Target, a DUF1858 domain-containing protein from Carnobacteriaceae: MKEISLNDTVYDTVSKHPEVREVIVGLGFSPLRDDKMLQTAGRMMTLGKAAKQFGISYETIVTTMQNNGFQVKEKHL

Starting binder, a nanobody numbered sequentially along its chain: EVQLVESGGGLVQAGESLRLSCAASGSIAWMLLVGWYRQPPGKQREGVAAIDINDDIKYAESVKGRFAISKANAKNTVYLQMNSLRPEDTAVYYCKVTRAGDDYWGQGTQVTVSS

Modelled complex:
């Protein structure tokens, strides 16, 4: 099972695992449909911080990632 | 394309307060910057207050302690609370957002502070 870290930037996460982009867009990270947003804002925020700003719980992130073949490294946000 | 509409400007006496609002046409989440600028009569436009993507706030030295910037993401609105206004605060106040490296400006709202 592949692993992601909530402490990595959104940009780095998607760069390492391009398939995660559609997964996190589906979670509610709709700005990431725009490549310019990924290249700018995505370099400046961690996945964990983005989740907090969008009101997405740790449990929702973990469940969604596991259903898509990813293990979340951290045990909480 | 982000459209911005400022409101809340007007004529006030020195020492009074005003609250400016800037309504955005879309989400203001993940903006690299949201902020207020002003152009005093006969002068260049200058920064007043800004919130960056990490929610860190900066103020111009001349307004620290008197002005407060805030945003309400749920309302797509940026605010500027202006207290203890002085005649030198007289200017056209502009809202600015930076999305994906591009800047978007409102049309401005006039603030006039009489002595």
């Amino acid at each position: 099972m592949k692993e992601i870290s909530l402490n990595d930037t959104v940009y780095d996460t998607v760069s390492k695992h391009p398939e995660v982009r559609e997964v996190i867009v589906g979670l509610g990270f709709s700005p990431l449909r725009d490549d310019k947003m990924l290249q700018t804002a995505g370099r400046m925020m961690t996945l964990g911080k983005a989740a907090k700003q969008f009101g997405i719980s740790y449990e929702t992130i973990v469940t969604t990632m596991q259903n898509n073949g990813f293990q979340v490294k951290e045990k909480h946000l | 394309e982000v459209q911005l509409v400022e409101s809340g400007g007007g004529l006030v006496q020195a020492g009074e307060s005003l609250r400016l609002s800037c309504a955005a046409s879309g989400s203001i989440a993940w903006m690299l910057l949201v902020g207020w600028y002003r152009q005093p009569p006969g002068k260049q436009r200058e920064g007043v207050a800004a919130i960056d993507i990490n929610d860190d706030i900066k103020y111009a030295e001349s307004v620290k302690g008197r002005f407060a910037i805030s945003k309400a993401n749920a309302k797509n609105t940026v605010y500027l609370q202006m207290n203890s206004l002085r005649p030198e605060d007289t200017a056209v106040y502009y809202c600015k957002v930076t999305r994906a490296g591009d800047d978007y400006w409102g049309q401005g709202t006039q603030v006039t502070v009489s002595s």

The site is mostly helical, with the target's hydrophobic Pro31, Met37, Ala41, Met44, Met45 and Phe54 alongside its charged Asp34, Lys36 and Lys49. All structures and outcomes here are a model's unverified predictions, not measurements. Each mutant carries swaps in the binder and is compared with the working design, the best so far.

## Mutant 1

Binder Ala29 has no steady contact, while Arg99 forms a salt bridge with target Asp34 and rests against Met37. Ala29→Leu + Arg99→Phe: good or bad for predicted binding?

Prediction: Bad; binding drops. No reliable pose emerges, and either swap could be responsible.

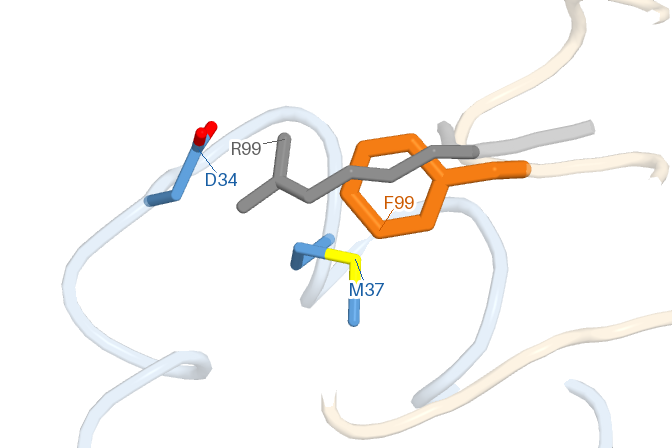
Arg99→Phe near target Asp34 and Met37, with the old side chain gray, the new orange and target residues blue. Here and below, any dashes link polar atoms that lie close in one sampled model; the description keeps to bonds found in a majority of the models.

## Mutant 2

Binder Ala100 touches target Lys36, and Asp102 pairs with its charge. Is Ala100→Trp + Asp102→Glu predicted to bind better?

Prediction: No, worse. The placement becomes uncertain. Glutamate keeps the charge, so tryptophan's bulk is one suspect.

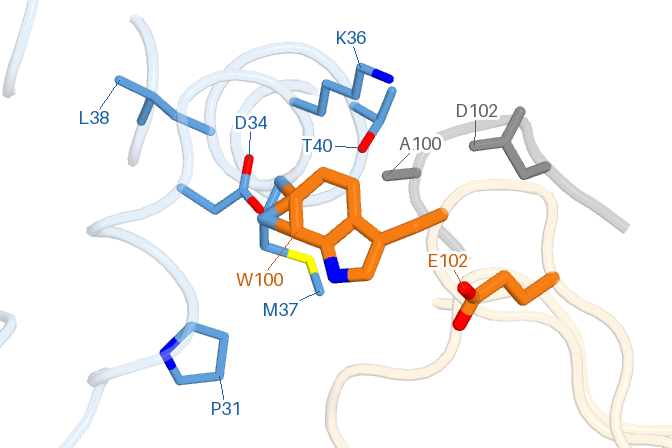
Ala100→Trp + Asp102→Glu near target Asp34, Lys36 and Met37.

## Mutant 3

Binder Arg99 meets target Asp34 and Met37; Gly101 only grazes Thr40. With Arg99→Met + Gly101→Leu, would the modelled grip be firmer?

Prediction: No, about as firm, so the working design stays. Met99 keeps target Met37 without the salt bridge, Leu101 leans on Thr40, and binder Trp30 loses target Ala50. Gains and losses may cancel.

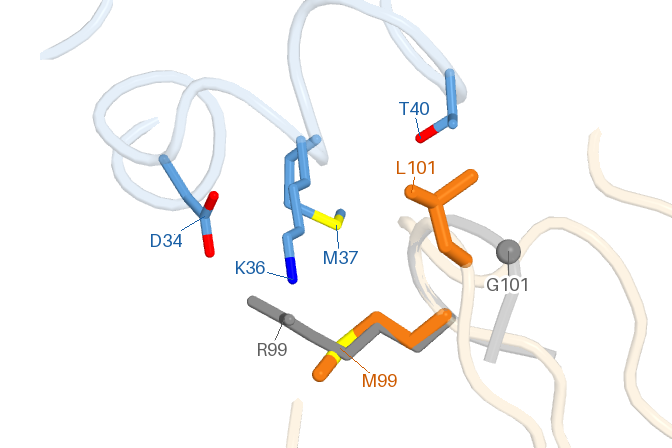
Arg99→Met + Gly101→Leu near target Asp34, Met37 and Thr40.

## Mutant 4

Binder Leu32 lies against target Thr40 and Ala41, and Arg99 against Asp34 and Met37. Does Leu32→His + Arg99→Lys impair predicted binding?

Prediction: Yes, and the pose is unresolved. Lysine preserves the charge, so polar histidine in leucine's snug spot seems the likelier problem.

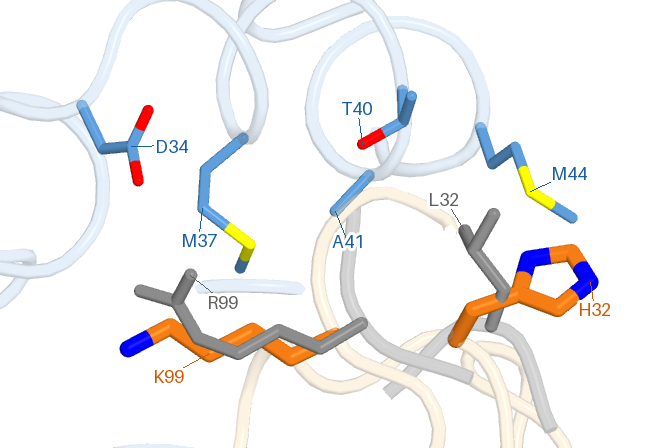
Leu32→His + Arg99→Lys near target Asp34, Met37, Thr40 and Ala41.

## Mutant 5

Beside binder Leu32, on target Thr40 and Ala41, Ile53 covers target Ala41, Met44 and Met45. Leu32→Phe + Ile53→Leu: good idea or bad, in the model?

Prediction: Bad; binding falls, with no dependable pose. Both side chains remain hydrophobic, suggesting that shape matters against this helix.

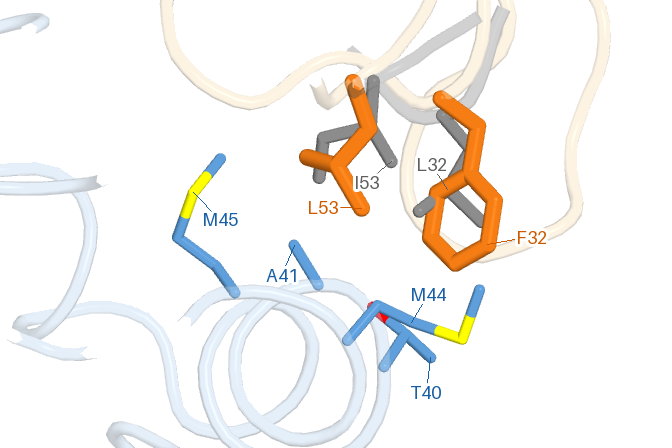
Leu32→Phe + Ile53→Leu near target Thr40, Ala41, Met44 and Met45.

## Mutant 6

Binder Trp30 nestles among target Val10, Pro31, Leu32, Ala41, Met45, Ala50 and Phe54; Ala100 touches Lys36. Is Trp30→Asn + Ala100→Leu the better predicted binder?

Prediction: No, it is worse, and cannot be placed confidently. Small, polar asparagine probably leaves that hydrophobic pocket unfilled, though Leu100 may contribute.

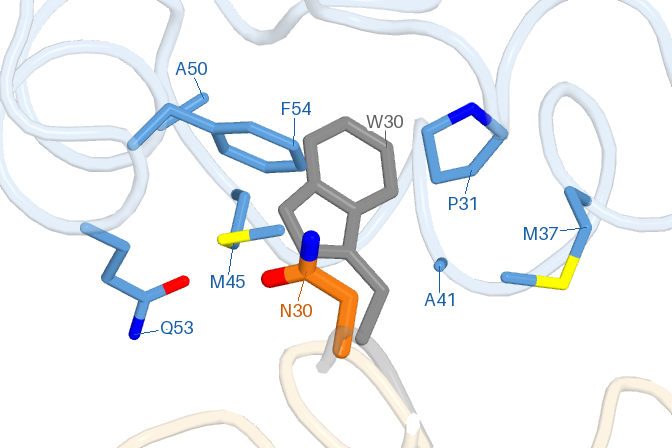
Trp30→Asn, laid onto the earlier design's pose, near target Pro31, Met45 and Phe54.

## Mutant 7

Binder Gly101 skims target Thr40, and Asp102 pairs with Lys36. Would Gly101→Arg + Asp102→Arg tighten the modelled hold?

Prediction: No, it loosens. The pose is unclear, but the added positive charges plausibly repel target Lys36.

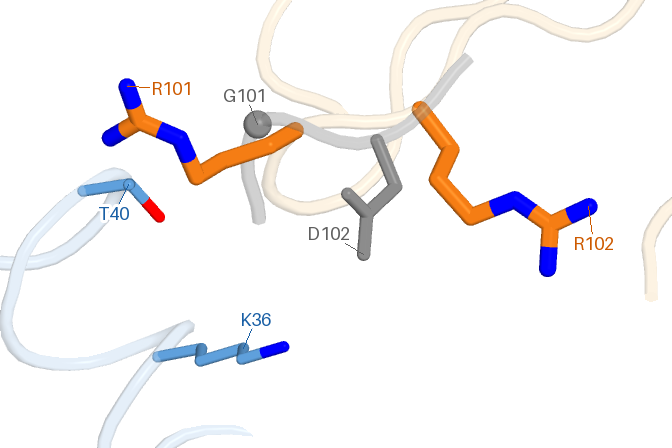
Gly101→Arg + Asp102→Arg near target Lys36 and Thr40.

## Mutant 8

Binder Asn54, in CDR2, hydrogen-bonds to target Lys49 through both backbone and side chain. Does Asn54→Glu harm predicted binding?

Prediction: Yes. One might expect glutamate to pair with lysine, but no trustworthy pose appears, leaving the loss unexplained.

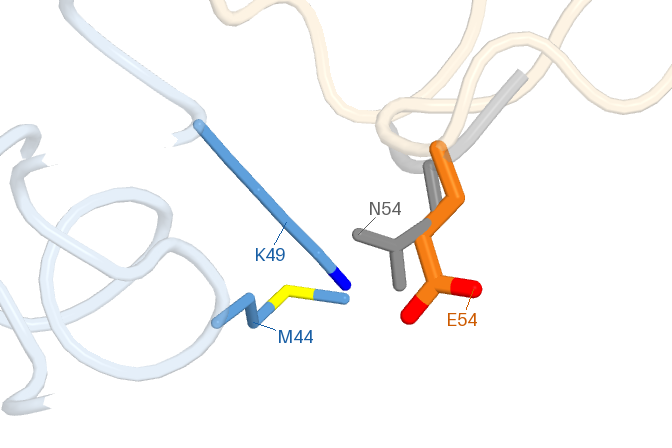
Asn54→Glu near target Met44 and Lys49.

## Mutant 9

Again, binder Asn54 starts out hydrogen-bonded to target Lys49. Asn54→Leu: good or bad for computed affinity?

Prediction: Good; affinity rises, and this becomes the working design. Leu54 keeps the backbone hydrogen bond and lies against target Lys49. Lysine has a long hydrocarbon stem, which may explain why leucine does better here than asparagine or glutamate.

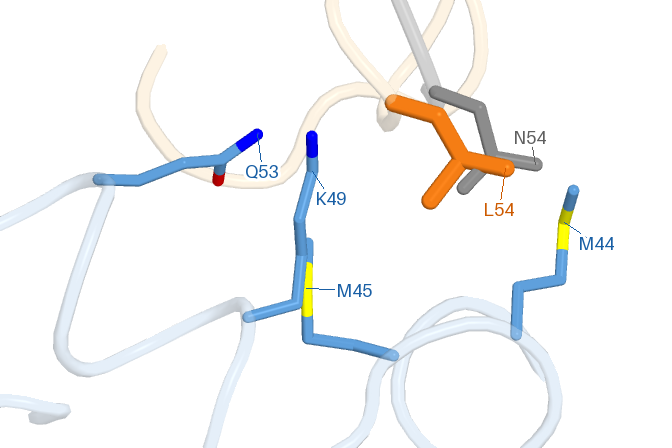
Asn54→Leu near target Met44, Met45, Lys49 and Gln53.

## Mutant 10

Binder Arg99 still pairs with target Asp34 and touches Met37. Is Arg99→Gln predicted to be the better binder?

Prediction: No, comparable, and it is not kept. Gln99 retains only the contact with target Met37, so the salt bridge appears dispensable.

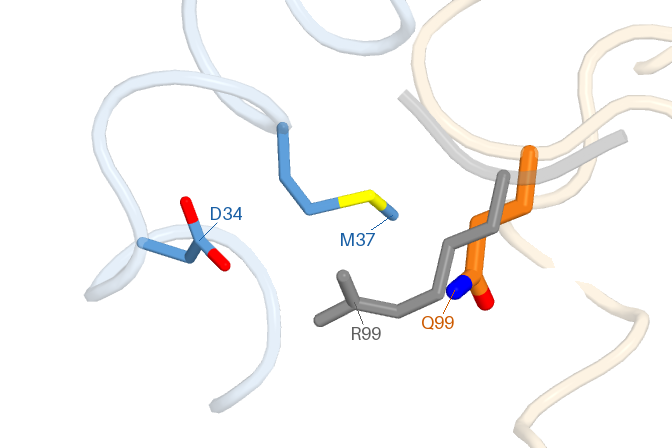
Arg99→Gln near target Asp34 and Met37.

## Mutant 11

Binder Ala29 now touches target Phe54, while Gly101 hardly reaches Thr40. With Ala29→Ile + Gly101→Tyr, would the modelled binder hold more firmly?

Prediction: Yes, far more firmly, and both swaps join the working design. Ile29 contacts target Gln53 and Phe54, and Tyr101 covers Lys36 and Thr40. Binder Asp55 gains a salt bridge to target Lys49. The binder loses Arg99's salt bridge and backbone hydrogen bonds from Ile53 and Leu54 to target Gln53 and Lys49, respectively. Broader packing probably outweighs those losses, though neither swap can take sole credit.

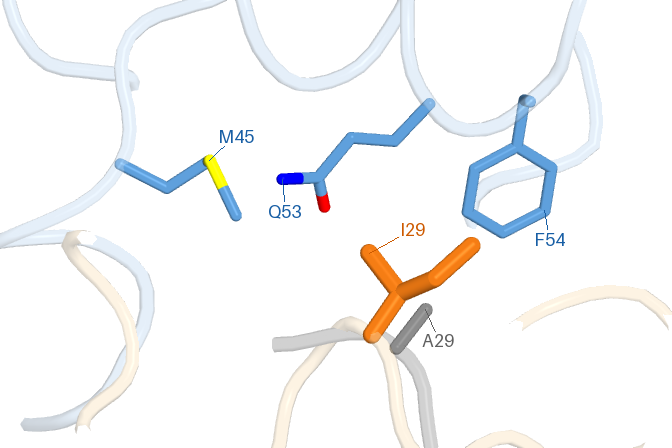
Ala29→Ile, with the old binder laid onto the new pose, near target Met45, Gln53 and Phe54.

## Mutant 12

Binder Ile29 rests on target Gln53 and Phe54, and Ile53 on Ala41, Met44 and Met45. Does Ile29→Val + Ile53→Thr impair predicted binding?

Prediction: Yes, severely, with no settled pose. Both side chains shrink, and threonine brings a hydroxyl to a greasy patch, probably spoiling the packing.

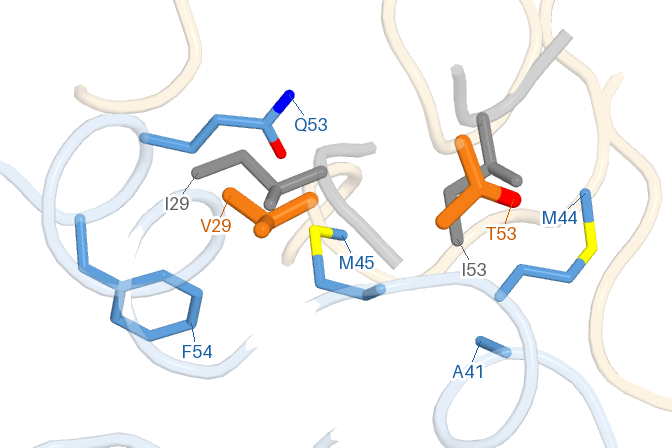
Ile29→Val + Ile53→Thr near target Met44, Met45 and Phe54.

## Mutant 13

Binder Asp55 pairs with target Lys49; Tyr101 lies across Lys36 and Thr40. Asp55→Trp + Tyr101→Asn: good idea or bad, in the model?

Prediction: Bad; binding drops sharply. Trp55 just brushes target Gln53, and Asn101 scarcely meets Thr40. Losing tyrosine's broad ring is a plausible cause, though Trp55 may share the blame.

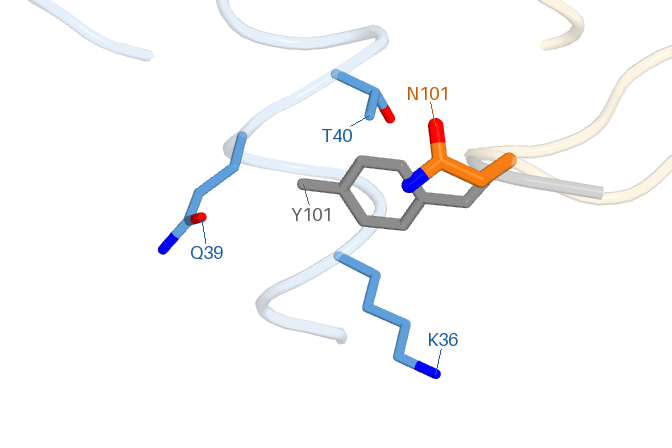
Tyr101→Asn near target Lys36, Gln39 and Thr40.

## Mutant 14

Binder Leu32 and Ile53 together cover target Thr40, Ala41, Met44 and Met45. Is Leu32→Val + Ile53→Thr predicted to bind better?

Prediction: No, much worse, and its placement is uncertain. Shorter side chains may not reach the helix. Both mutants containing Thr53 fare badly, but neither isolates it.

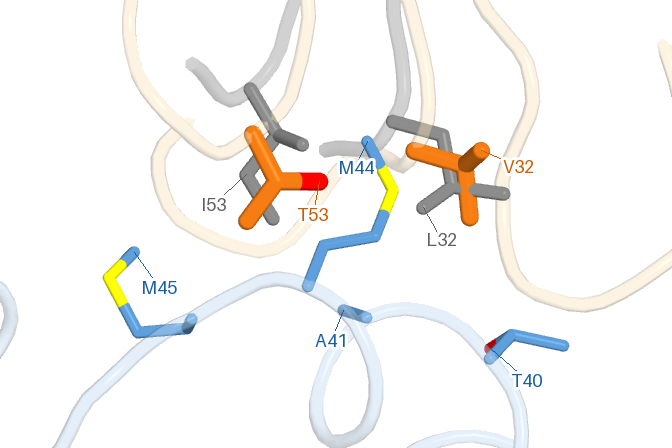
Leu32→Val + Ile53→Thr near target Thr40, Ala41, Met44 and Met45.

## Mutant 15

Binder Trp30 now sits among target Phe29, Pro31, Leu32, Met37, Ala41, Met45, Ala50 and Phe54; Arg99 touches Met37. Would Trp30→Val + Arg99→Ala firm up the modelled grip?

Prediction: No, it weakens greatly, without a credible pose. Position 99 has tolerated other changes, so the likelier cause is that valine cannot fill tryptophan's space.

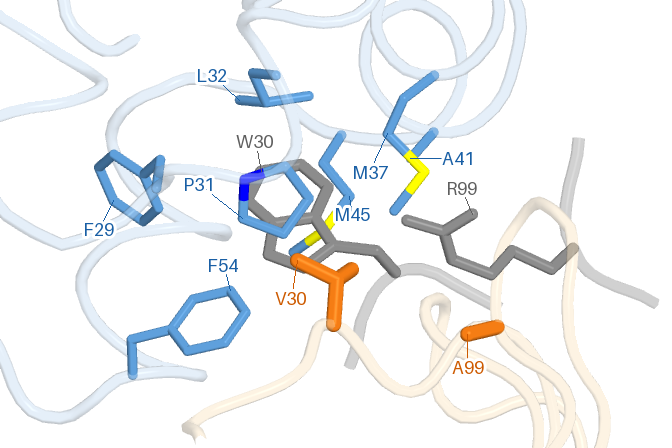
Trp30→Val + Arg99→Ala near target Phe29, Pro31, Met37 and Met45.

## Mutant 16

Binder Arg99's only contact is target Met37. Does Arg99→Ile impair predicted binding?

Prediction: No; binding is left about the same, and the working design stands. Ile99 takes over the contact with target Met37, while binder Trp30 loses its own. Charge again seems optional.

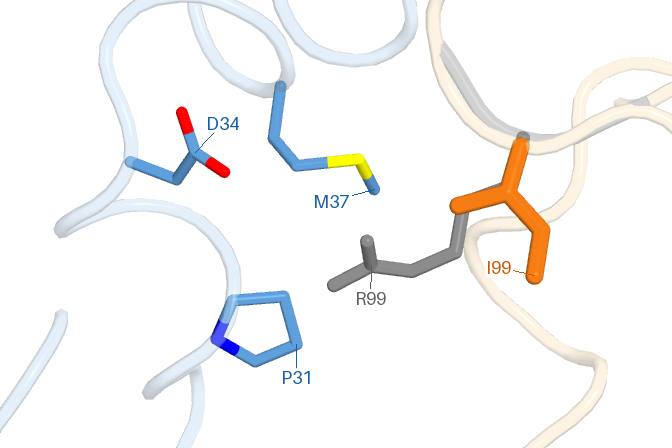
Arg99→Ile near target Pro31, Asp34 and Met37.

## Mutant 17

Binder Met31 makes no steady contact, and Asp55 pairs with target Lys49. Met31→Phe + Asp55→Thr: good or bad for computed affinity?

Prediction: Good; affinity rises, making this the working design. Phe31 has no steady contact either, and Thr55 only grazes target Gln53. However, binder framework residues Lys71 and Asn73 now hydrogen-bond to that glutamine, Asn73 to its backbone. Binder Arg99 regains target Asp34, while Trp30 loses target Phe54. The swaps' own contacts do not explain the gain; the binder may be settling differently.

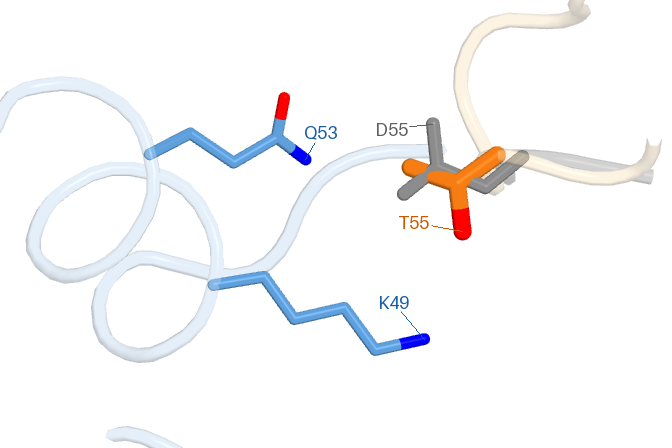
Asp55→Thr near target Lys49 and Gln53.

## Mutant 18

Binder Leu32 touches target Thr40 and Ala41, and Tyr101 touches Lys36 and Thr40. Is Leu32→Tyr + Tyr101→His the better predicted binder?

Prediction: No, far worse. Both new residues contact target Thr40, and Tyr32 hydrogen-bonds to its backbone, but they lose Ala41 and Lys36. The new bond apparently cannot repay the lost packing.

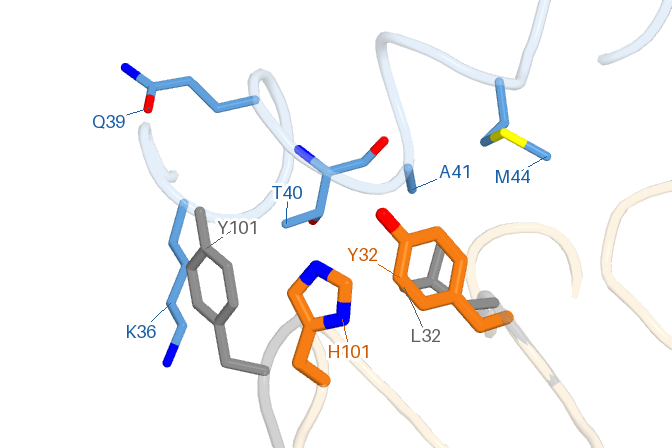
Leu32→Tyr + Tyr101→His near target Lys36, Thr40 and Ala41.

## What the predictions favor

The best design is mutant 17, carrying Ala29→Ile + Met31→Phe + Asn54→Leu + Asp55→Thr + Gly101→Tyr. It has a confidently modelled interface and is predicted to bind far better than the start.

Final sequence: EVQLVESGGGLVQAGESLRLSCAASGSIIWFLLVGWYRQPPGKQREGVAAIDILTDIKYAESVKGRFAISKANAKNTVYLQMNSLRPEDTAVYYCKVTRAYDDYWGQGTQVTVSS

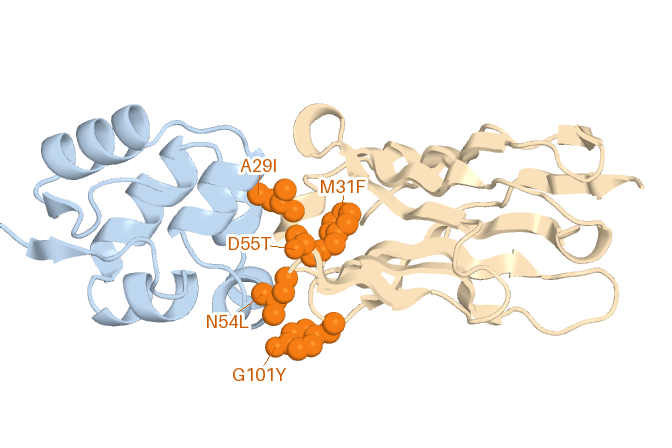
The final complex, with the target pale blue, the binder pale orange and the changed side chains as orange spheres.

The predictions favor well-fitted hydrophobic packing. At its center, binder Trp30 fills the pocket around target Pro31 and Met45, while binder Leu32 and Ile53 cover the stretch from target Thr40 to Met45. Every mutant altering these three fares worse, although each carries two swaps.

Around that core, the model favors binder Ile29 against target Gln53 and Phe54, tyrosine at 101 across target Lys36 and Thr40, and leucine at 54, which ends up against target Met44. Binder Lys71 and Asn73 add hydrogen bonds to target Gln53. Salt bridges seem less important: Asp55's can go, and position 99 accepts methionine, glutamine or isoleucine against target Met37.

The predictions argue against shrinking or reshaping the core side chains or making them polar, and against glutamate at binder position 54. More tentatively, they disfavor bulk at 100, smaller polar replacements for Tyr101, and added positive charge facing target Lys36.